Fitting an antibody to the loops and helices of an acylphosphatase

How can an antibody hold a surface where aromatic rings, charged side chains and exposed loop backbone lie side by side? Covering the rings is favorable, but each polar group buried with them loses water and needs a new partner. This is the problem posed by a site on the acylphosphatase of Corynebacterium glutamicum. All structures and outcomes here are computed, and no experiment supports them.

Target sequence: MEKVRLTAFVHGHVQGVGFRWWTTSQARELKLAGSASNLSDGRVCVVAEGPQTQCEELLRRLKENPSSYRRPGHVDTVIEQWGEPRDVEGFVER

Starting antibody Fv: VH: EVQLVESGGGLVQPGRSLRLSCTASGFTFSNDWMDWVRQAPGKGLEWVAEIRGKGSNYHTEYAESVKGRFTISRDDSKSIVYLQMNSLRTEDTALYYCTRNDFGASGYPDYEYDIVWGKGTTVTVSS VL: DIQMTQSPSSVSASVGDRVTITCRASQSVIIFLNWYQQKPGKAPKLLIYKASSLQSGVPSRFSGSGSGTDFTLTISSLQPEDFASYFCQQLLLVPLTFGGGTKVEME

Predicted starting complex, target first:
Amino acid sequence: MEKVRLTAFVHGHVQGVGFRWWTTSQARELKLAGSASNLSDGRVCVVAEGPQTQCEELLRRLKENPSSYRRPGHVDTVIEQWGEPRDVEGFVER
Amino acid sequence: EVQLVESGGGLVQPGRSLRLSCTASGFTFSNDWMDWVRQAPGKGLEWVAEIRGKGSNYHTEYAESVKGRFTISRDDSKSIVYLQMNSLRTEDTALYYCTRNDFGASGYPDYEYDIVWGKGTTVTVSS
Amino acid sequence: DIQMTQSPSSVSASVGDRVTITCRASQSVIIFLNWYQQKPGKAPKLLIYKASSLQSGVPSRFSGSGSGTDFTLTISSLQPEDFASYFCQQLLLVPLTFGGGTKVEME
């Protein structure tokens, strides 16, 4: 099994609209570990660890405009980085 | 109290147009997602269209059966949602409900959904 | 599109019976599933949201369970006012499809 780490910085109207909760629900169904965190500059940082195909699917759902998965808010841009897993457990909002 | 009242239904010939209105009261309208759902006589429920709130840039979605013919819109200052129905067909005959879905304003896990249905307005498309 | 298959299409029951209605999604809808009650000539009324959460003002004899693809609505002890049609709806993915309905009738 090949695990990867996705770090995605999500820009747009994504704070105070339920975006982190939505991201958490998607990630948990995809069996991903990680977090969705509000940043002080208005972005959300999404970290996801797991199989590459599942991380790619989460990223696709984050980038999709308009969202077919009823993603709240509005996403302007997603800037992603890929890296090595740090073996976190569970998926949480921060 | 939250209330939704639909209007604008009637009897029309195929190929004609109607505009339905849904007037909302008792809540802050601009952040709520609003849907149209229809029910043909003696049949089940069919989702028709959705317009999202201001925080979601008012994005719209349509059922495939109505795409290109129907347009959902809103006027937040009047708390009204519209459904413009063009090129009507006999299979569009139904009772049309307006619904409020506050998912986009209340996506947090502890927030209770408050889905409200209107009474419906009847559209009959017949020669 | 996510198809919602609801069964049974009808059930005959008596007051006091336990009634179970199932809804199966063609792909996972996570917990984004609502249950509605509809009486003739009336708008649907929300009973259960997020698969298992009881809407305010709905009697506790109604309960919902399941996640993913398989969902159940249970009426633990049927009352005279519970003879109606019941529908599930998935809210994960547009189009927001409904199940075909289950009519609960007096035996």
């Amino acid at each position: 099994m090949e695990k990867v780490r996705l770090t995605a910085f999500v820009h747009g109207h994504v704070q105070g609209v339920g975006f982190r909760w939505w991201t958490t629900s998607q990630a948990r169904e995809l069996k991903l570990a990680g977090s969705a965190s509000n940043l002080s500059d208005g972005r959300v940082c999404v970290v996801a660890e797991g199989p590459q195909t599942q991380c790619e699917e989460l990223l696709r759902r984050l980038k999709e405009n308009p969202s077919s998965y009823r993603r709240p808010g509005h996403v302007d841009t997603v800037i992603e980085q890929w890296g090595e897993p740090r073996d976190v457990e569970g998926f949480v909002e921060r | 109290e939250v209330q939704l009242v639909e209007s604008g239904g009637g009897l029309v010939q195929p190929g004609r147009s109607l505009r339905l209105s849904c007037t909302a009261s008792g809540f802050t309208f601009s952040n709520d997602w609003m849907d149209w759902v229809r029910q043909a006589p003696g049949k089940g429920l069919e989702w028709v269209a959705e317009i999202r709130g201001k925080g979601s840039n008012y994005h719209t979605e349509y059922a495939e059966s109505v795409k290109g013919r129907f347009t959902i819109s809103r006027d937040d200052s009047k708390s009204i949602v519209y459904l413009q129905m063009n090129s009507l067909r006999t299979e569009d005959t139904a009772l049309y409900y307006c619904t409020r879905n506050d998912f986009g304003a209340s996506g947090y896990p502890d927030y209770e959904y408050d889905i409200v249905w209107g009474k419906g307005t009847t559209v009959t498309v017949s020669s | 599109d996510i198809q919602m298959t609801q069964s049974p299409s009808s059930v005959s029951a008596s007051v006091g019976d336990r009634v179970t209605i199932t809804c199966r999604a063609s792909q996972s809808v996570i917990i984004f599933l609502n249950w509605y009650q509809q009486k003739p000539g009336k708008a649907p009324k929300l009973l259960i949201y997020k698969a298992s959460s009881l809407q305010s003002g709905v009697p506790s004899r109604f309960s919902g369970s399941g996640s993913g693809t398989d969902f159940t609505l249970t009426i633990s002890s049927l009352q005279p006012e519970d003879f109606a049609s019941y529908f599930c709806q998935q809210l994960l993915l547009v189009p927001l499809t409904f199940g075909g309905g289950t009519k609960v009738e007096m035996e």

Antibody residues are marked HC (heavy chain) or LC (light chain) and numbered sequentially along each chain. Unmarked residues belong to the target. Each step alters the template, the best design so far, which at first is the starting Fv.

1. What follows from HC G55Y with LC F32T and V94N? HC Gly55 grazes His13, Gly73 and His74, LC Phe32 rests on Trp21 and Ser25, and LC Val94 touches Arg70 and pairs backbones with Ser68. Result: Predicted affinity decreases, and the template stays. HC Tyr55 reaches His13 and Val17, but the pose shifts, LC Thr32 hardly meets Trp21, and the Ser68 bond disappears. The light-chain losses probably outweigh the gain.

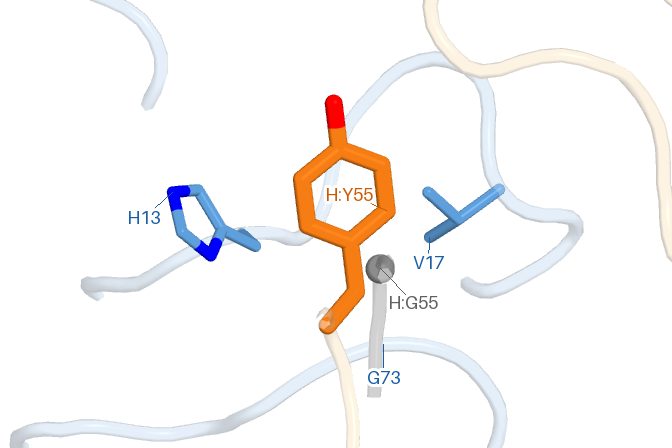
HC G55Y beside His13, Val17 and Gly73, with the old side chain gray, the new one orange and target residues blue. In every panel, a dashed line is a polar contact in that particular model; only those that persist from model to model count as bonds in the text.

2. HC Asn31 has no steady contact, HC Gly104 brushes Val17 and Pro72, and HC Tyr108 brushes Arg20 and Trp21. What do HC N31D, G104A and Y108S do? Result: The prediction is about level, so none is kept. The third heavy-chain loop gains backbone hydrogen bonds to Val17 and Gly18, while HC Phe103 leaves Trp21, perhaps an even trade.

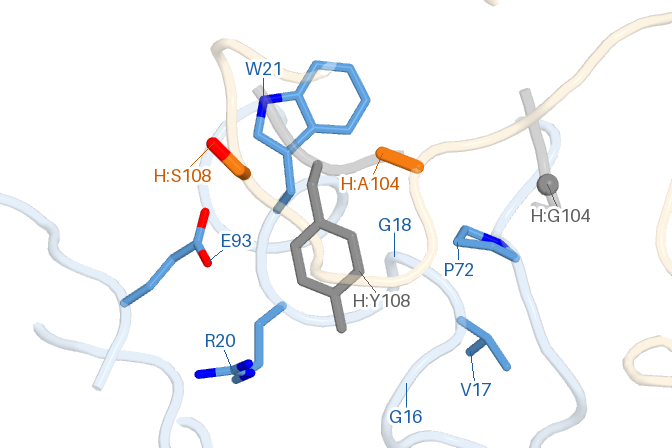
HC Y108S and G104A, with target residues including Val17, Gly18, Arg20 and Trp21.

3. How does the template respond to HC E50D with LC I30N and L93V? HC Glu50 forms a salt bridge with Arg70, LC Ile30 lies against Glu29, and LC Leu93 covers Ser68 and Tyr69. Result: The variant is far less likely to bind, by the model, and is dropped. No reliable pose emerges, so new contacts cannot be read. Aspartate may be too short to reach Arg70, though either light-chain substitution could contribute.

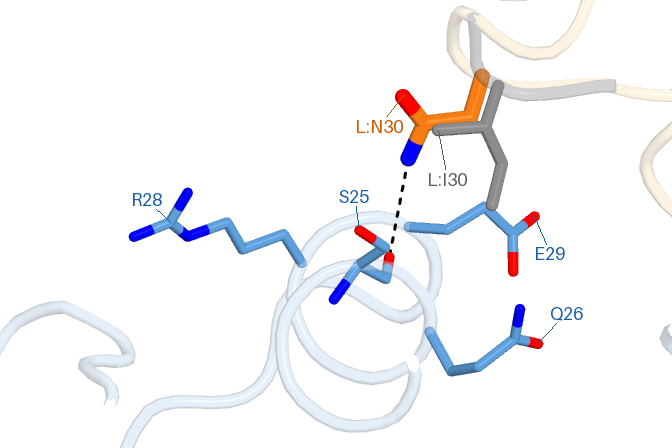
LC I30N with Ser25, Gln26, Arg28 and Glu29.

4. HC Gly55 skims His13, Gly73 and His74, HC Gly107 skims Gly18 and Trp21, and LC Leu93 contacts Ser68 and Tyr69. What is the effect of HC G55D and G107Y with LC L93K? Result: Predicted affinity increases, and this becomes the template. HC Asp55 hydrogen-bonds to His13 and touches Val17, HC Tyr107 lies against Trp21 and Trp22, and LC Lys93 keeps the leucine's partners. Filling space beside two glycines plausibly helps, although no substitution is isolated.

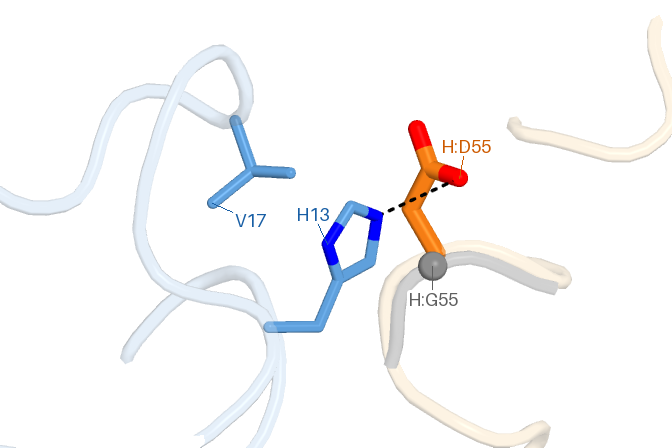
HC G55D beside His13 and Val17.

5. HC Tyr107 now sits against Trp21 and Trp22. What happens when HC Y107F removes its hydroxyl? Result: Predicted affinity is essentially unchanged, and tyrosine stays. Phenylalanine meets both tryptophans and also Ser25, suggesting that the ring supplies most of what this position offers.

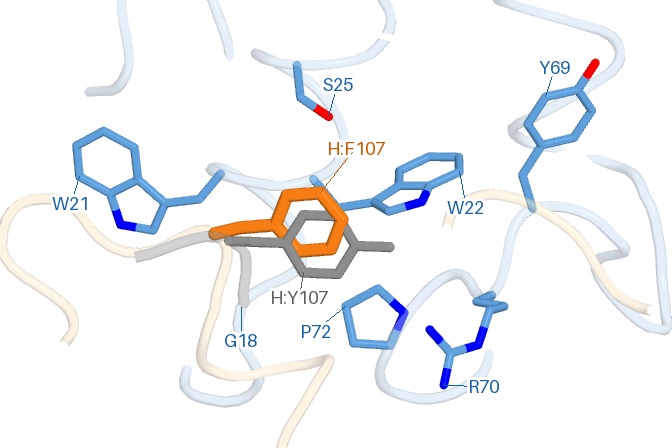
HC Y107F among target residues including Trp21, Trp22 and Ser25.

6. What comes of HC D55A, F103I and Y108S? HC Asp55 bonds to His13 and touches Val17, HC Phe103 leans on Arg70, and HC Tyr108 contacts Trp21 and bonds to the Gly18 backbone. Result: The predicted effect is neutral, leaving the template in place. HC Ala55 still touches His13 and HC Ile103 still touches Arg70, while HC Ser108 scarcely reaches Gly18. New hydrogen bonds elsewhere, to His74 and Arg70, may offset those lost.

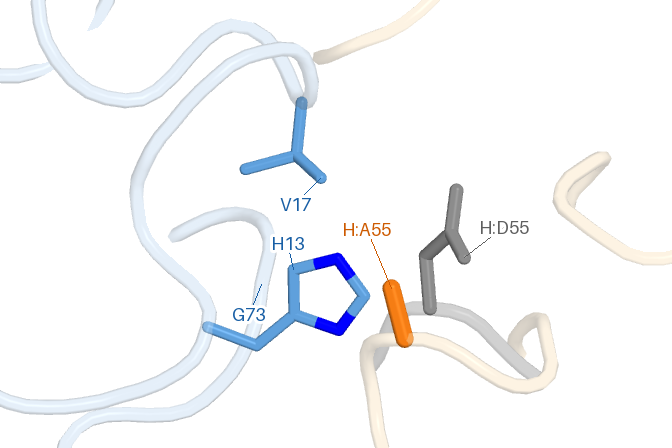
HC D55A near His13, Val17 and Gly73.

7. HC Tyr108 contacts Gly18 and Trp21, HC Pro109 rests on Trp21, and LC Lys93 lies along Ser68 and Tyr69. How do HC Y108V and P109I with LC K93W fare? Result: The variant comes out far behind in the prediction and is set aside. Both heavy-chain positions largely lose the target, and HC Asp55 lets go of His13. LC Trp93 adds bulk without new partners. A poorly fitting indole or a reshaped heavy-chain loop could be responsible.

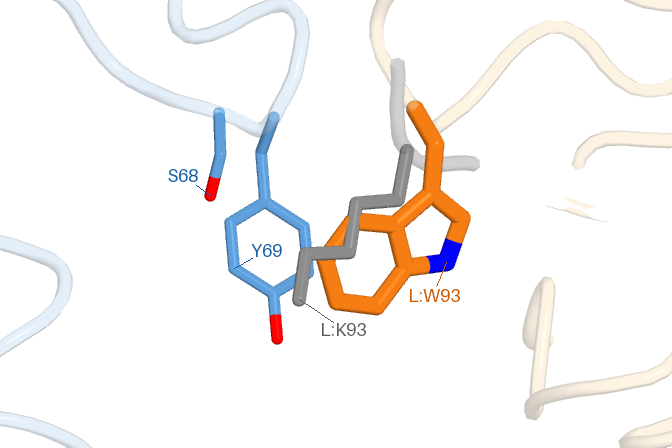
LC K93W beside Ser68 and Tyr69.

8. What do HC D55T and Y108A with LC S28Y bring? The old residues each make a hydrogen bond: HC Asp55 to His13, HC Tyr108 to Gly18 and LC Ser28 to Glu29. Result: The design is inferior by the score, so the template holds. HC Thr55 gains backbone bonds to His74, but HC Ala108 loses contact, and LC Tyr28 merely rests on Glu29. Giving up the original polar pairings together may be the cost.

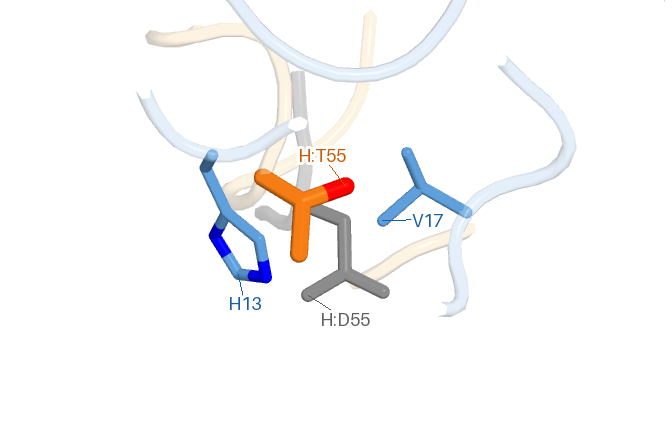
HC D55T next to His13 and Val17.

9. LC Phe32 touches Ser25, LC Val94 sits on Ser68 and bonds to its backbone, and LC Leu96 flanks Arg70. What follows from LC F32Y, V94Q and L96Y? Result: The predicted effect is negative, and none is retained. LC Tyr32 adds a bond to Ser25, LC Gln94 keeps the backbone bond and LC Tyr96 still meets Arg70, but HC Glu50 loses its salt bridge. Larger neighbors may disturb the arginine's seating.

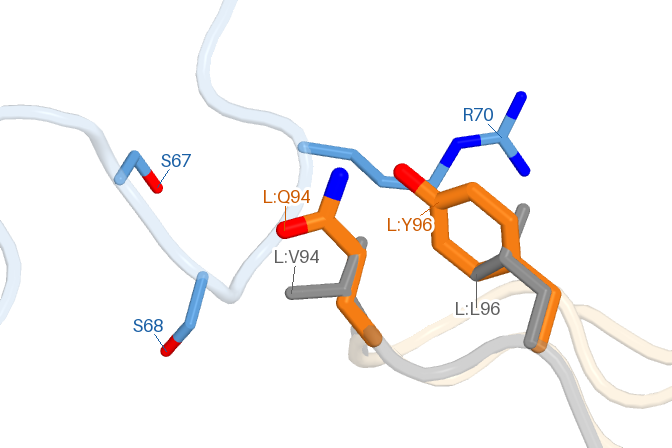
LC V94Q and L96Y with Ser67, Ser68 and Arg70.

10. What does HC Y108S do alone? The tyrosine touches Gly18 and Trp21 and bonds to the Gly18 backbone. Result: The prediction hardly moves, and the template is unchanged. HC Ser108 has no steady contact, while HC Asn57 bonds to His74 and HC Asn101 to Arg70. The tyrosine's contacts appear replaceable.

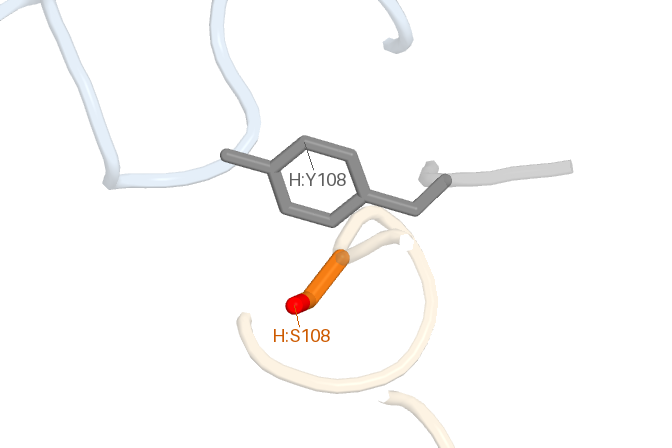
HC Y108S, with the old binder laid onto the new pose and no target residue near enough to draw.

11. HC Asn57 touches His74, HC Tyr108 meets Gly18 and Trp21, and HC Pro109 also meets Trp21. How do HC N57Q, Y108I and P109V compare? Result: They roughly tie with the template by the score and are not adopted. HC Gln57 bonds to His74, while the other two lose contact. Unless that bond masks a large loss, this tolerance points toward LC Trp93 as the trouble in step 7.

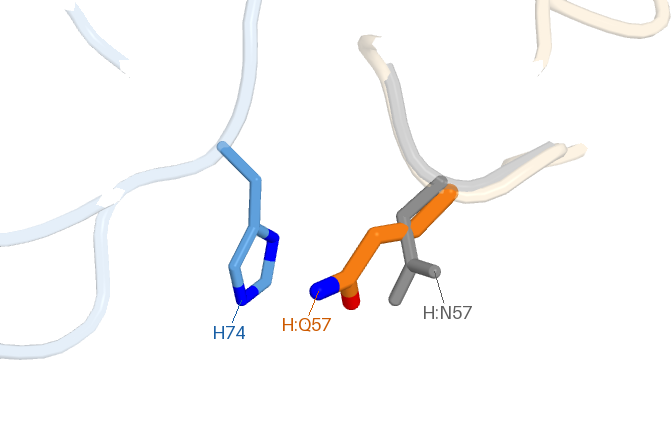
HC N57Q beside His74.

12. LC Leu92, in the third light-chain loop, contacts Tyr69. What is the effect of LC L92Y? Result: Predicted affinity increases greatly, giving a new template. The tyrosine keeps Tyr69, lies against Gln26, and hydrogen-bonds to Gln26, Glu29 and Arg61. This lone substitution earns the credit, probably because the longer aromatic side chain spans from the target's loop to its helices.

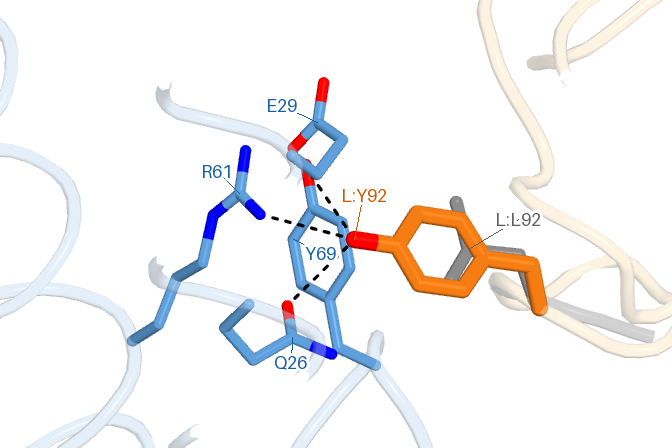
LC L92Y with Gln26, Glu29, Arg61 and Tyr69.

13. What happens with HC N57R plus LC S53N and Y92F? HC Asn57 bonds to His74, LC Ser53 has no steady partner, and LC Tyr92 bonds to Gln26, Glu29 and Arg61. Result: Binding is about as likely, by the model, and the template stays. LC Phe92 contacts Gln26, Glu29 and Tyr69 without hydrogen bonds, and HC Arg57 adds a salt bridge to Asp76. Either the ring matters more than the hydroxyl, or the bridge compensates.

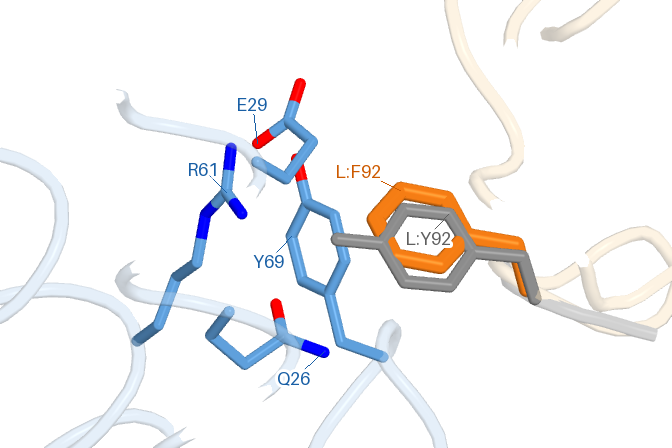
LC Y92F with Gln26, Glu29, Arg61 and Tyr69.

14. HC Tyr111 makes no lasting contact with the target. Does HC Y111E change the picture? Result: The predicted effect is negligible, so tyrosine remains. Glutamate finds no partner either, which probably explains why so different a side chain is tolerated.

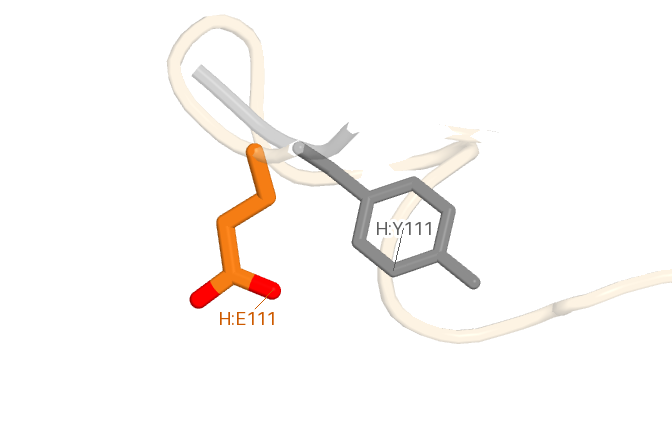
HC Y111E, with no target residue close enough to show.

15. What do HC D55A, N57R and Y108S do together? HC Asp55 bonds to His13 and His74, HC Asn57 to His74, and HC Tyr108 to Gly18 while touching Trp21. Result: The combination falls behind in the prediction and is discarded. HC Arg57 bridges to Asp76, but those hydrogen bonds vanish, and HC Tyr107 leaves Trp22. Each substitution has appeared in a neutral step, so small losses may be adding up.

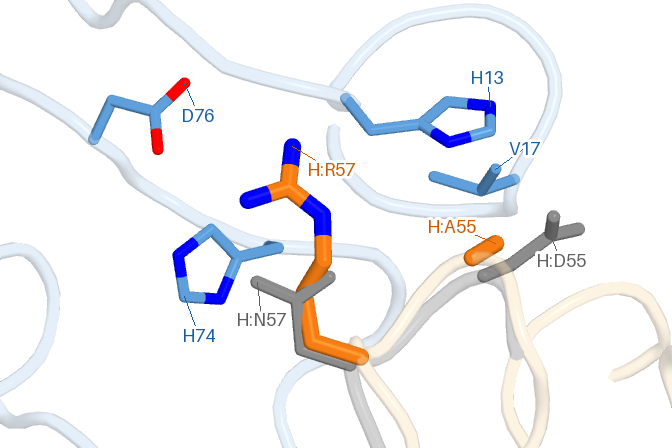
HC D55A and N57R with His13, Val17, His74 and Asp76.

16. HC Asn57 bonds to His74, HC Tyr58 has no steady contact, and LC Ile30 rests on Ser25 and Glu29. How do HC N57Y and Y58H with LC I30G fare? Result: The variant is superior by the score and becomes the template. HC Tyr57 lies against His13 and His74, and HC His59 gains a bond to His74. HC His58 has no partner, and LC Gly30 only grazes Glu29. A ring covering both histidines is a plausible cause, though the three effects cannot be separated.

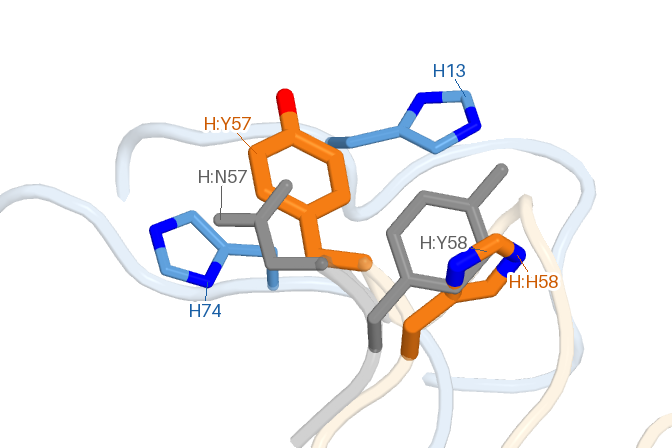
HC N57Y and Y58H with His13 and His74.

17. HC Asn101 lies just within reach of Arg70. What follows from HC N101E? Result: The design comes out ahead in the prediction, and the substitution is kept. HC Glu101 forms a salt bridge with Arg70, joining HC Glu50. Its added length and negative charge likely outweigh the loss of the LC Leu91 backbone bond to that arginine.

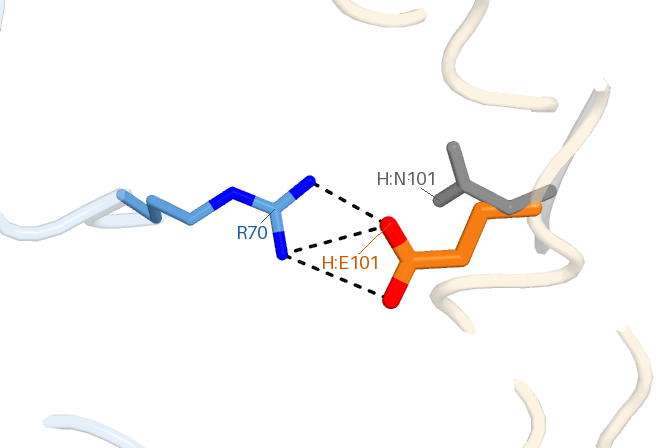
HC N101E beside Arg70.

The design from step 17 is the best overall, far ahead of the start in the prediction and with a confidently modelled interface. It carries HC G55D, N57Y, Y58H, N101E and G107Y, and LC I30G, L92Y and L93K.

Final sequence: VH: EVQLVESGGGLVQPGRSLRLSCTASGFTFSNDWMDWVRQAPGKGLEWVAEIRGKDSYHHTEYAESVKGRFTISRDDSKSIVYLQMNSLRTEDTALYYCTREDFGASYYPDYEYDIVWGKGTTVTVSS VL: DIQMTQSPSSVSASVGDRVTITCRASQSVGIFLNWYQQKPGKAPKLLIYKASSLQSGVPSRFSGSGSGTDFTLTISSLQPEDFASYFCQQLYKVPLTFGGGTKVEME

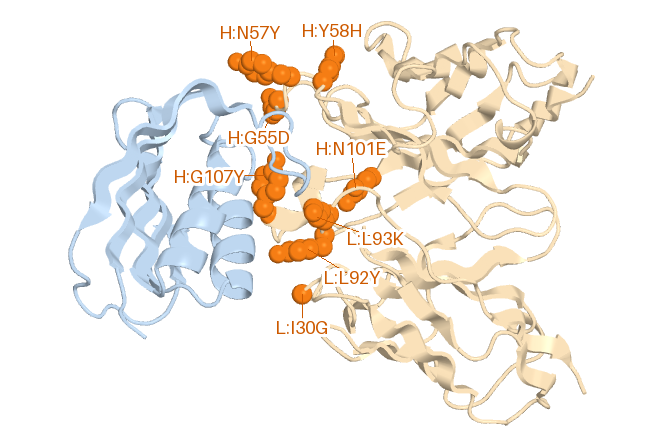
The final complex, with the target pale blue, the binder pale orange and side chains that differ from the start as orange spheres.

What, then, does this target want? At Arg70, the predictions favor glutamates at HC 50 and 101, with HC Trp33 and LC Leu96 as nonpolar walls. They favor an aromatic ring at LC 92, where tyrosine links Tyr69 to Glu29 and Arg61. Single substitutions support LC Tyr92 and HC Glu101 most directly. Grouped substitutions suggest rings at HC 107 and LC 32 against Trp21, tyrosine at HC 57 against His13 and His74, a compact residue such as aspartate at HC 55, and valine at LC 94 with its backbone paired to Ser68.

HC 108 and 111 each tolerate a very different side chain. The predictions disfavor combinations that shorten HC Glu50, enlarge the light-chain neighbors of Arg70, shrink LC Phe32, put tryptophan at LC 93, or strip several hydrogen bonds from separate parts of the interface without replacing them.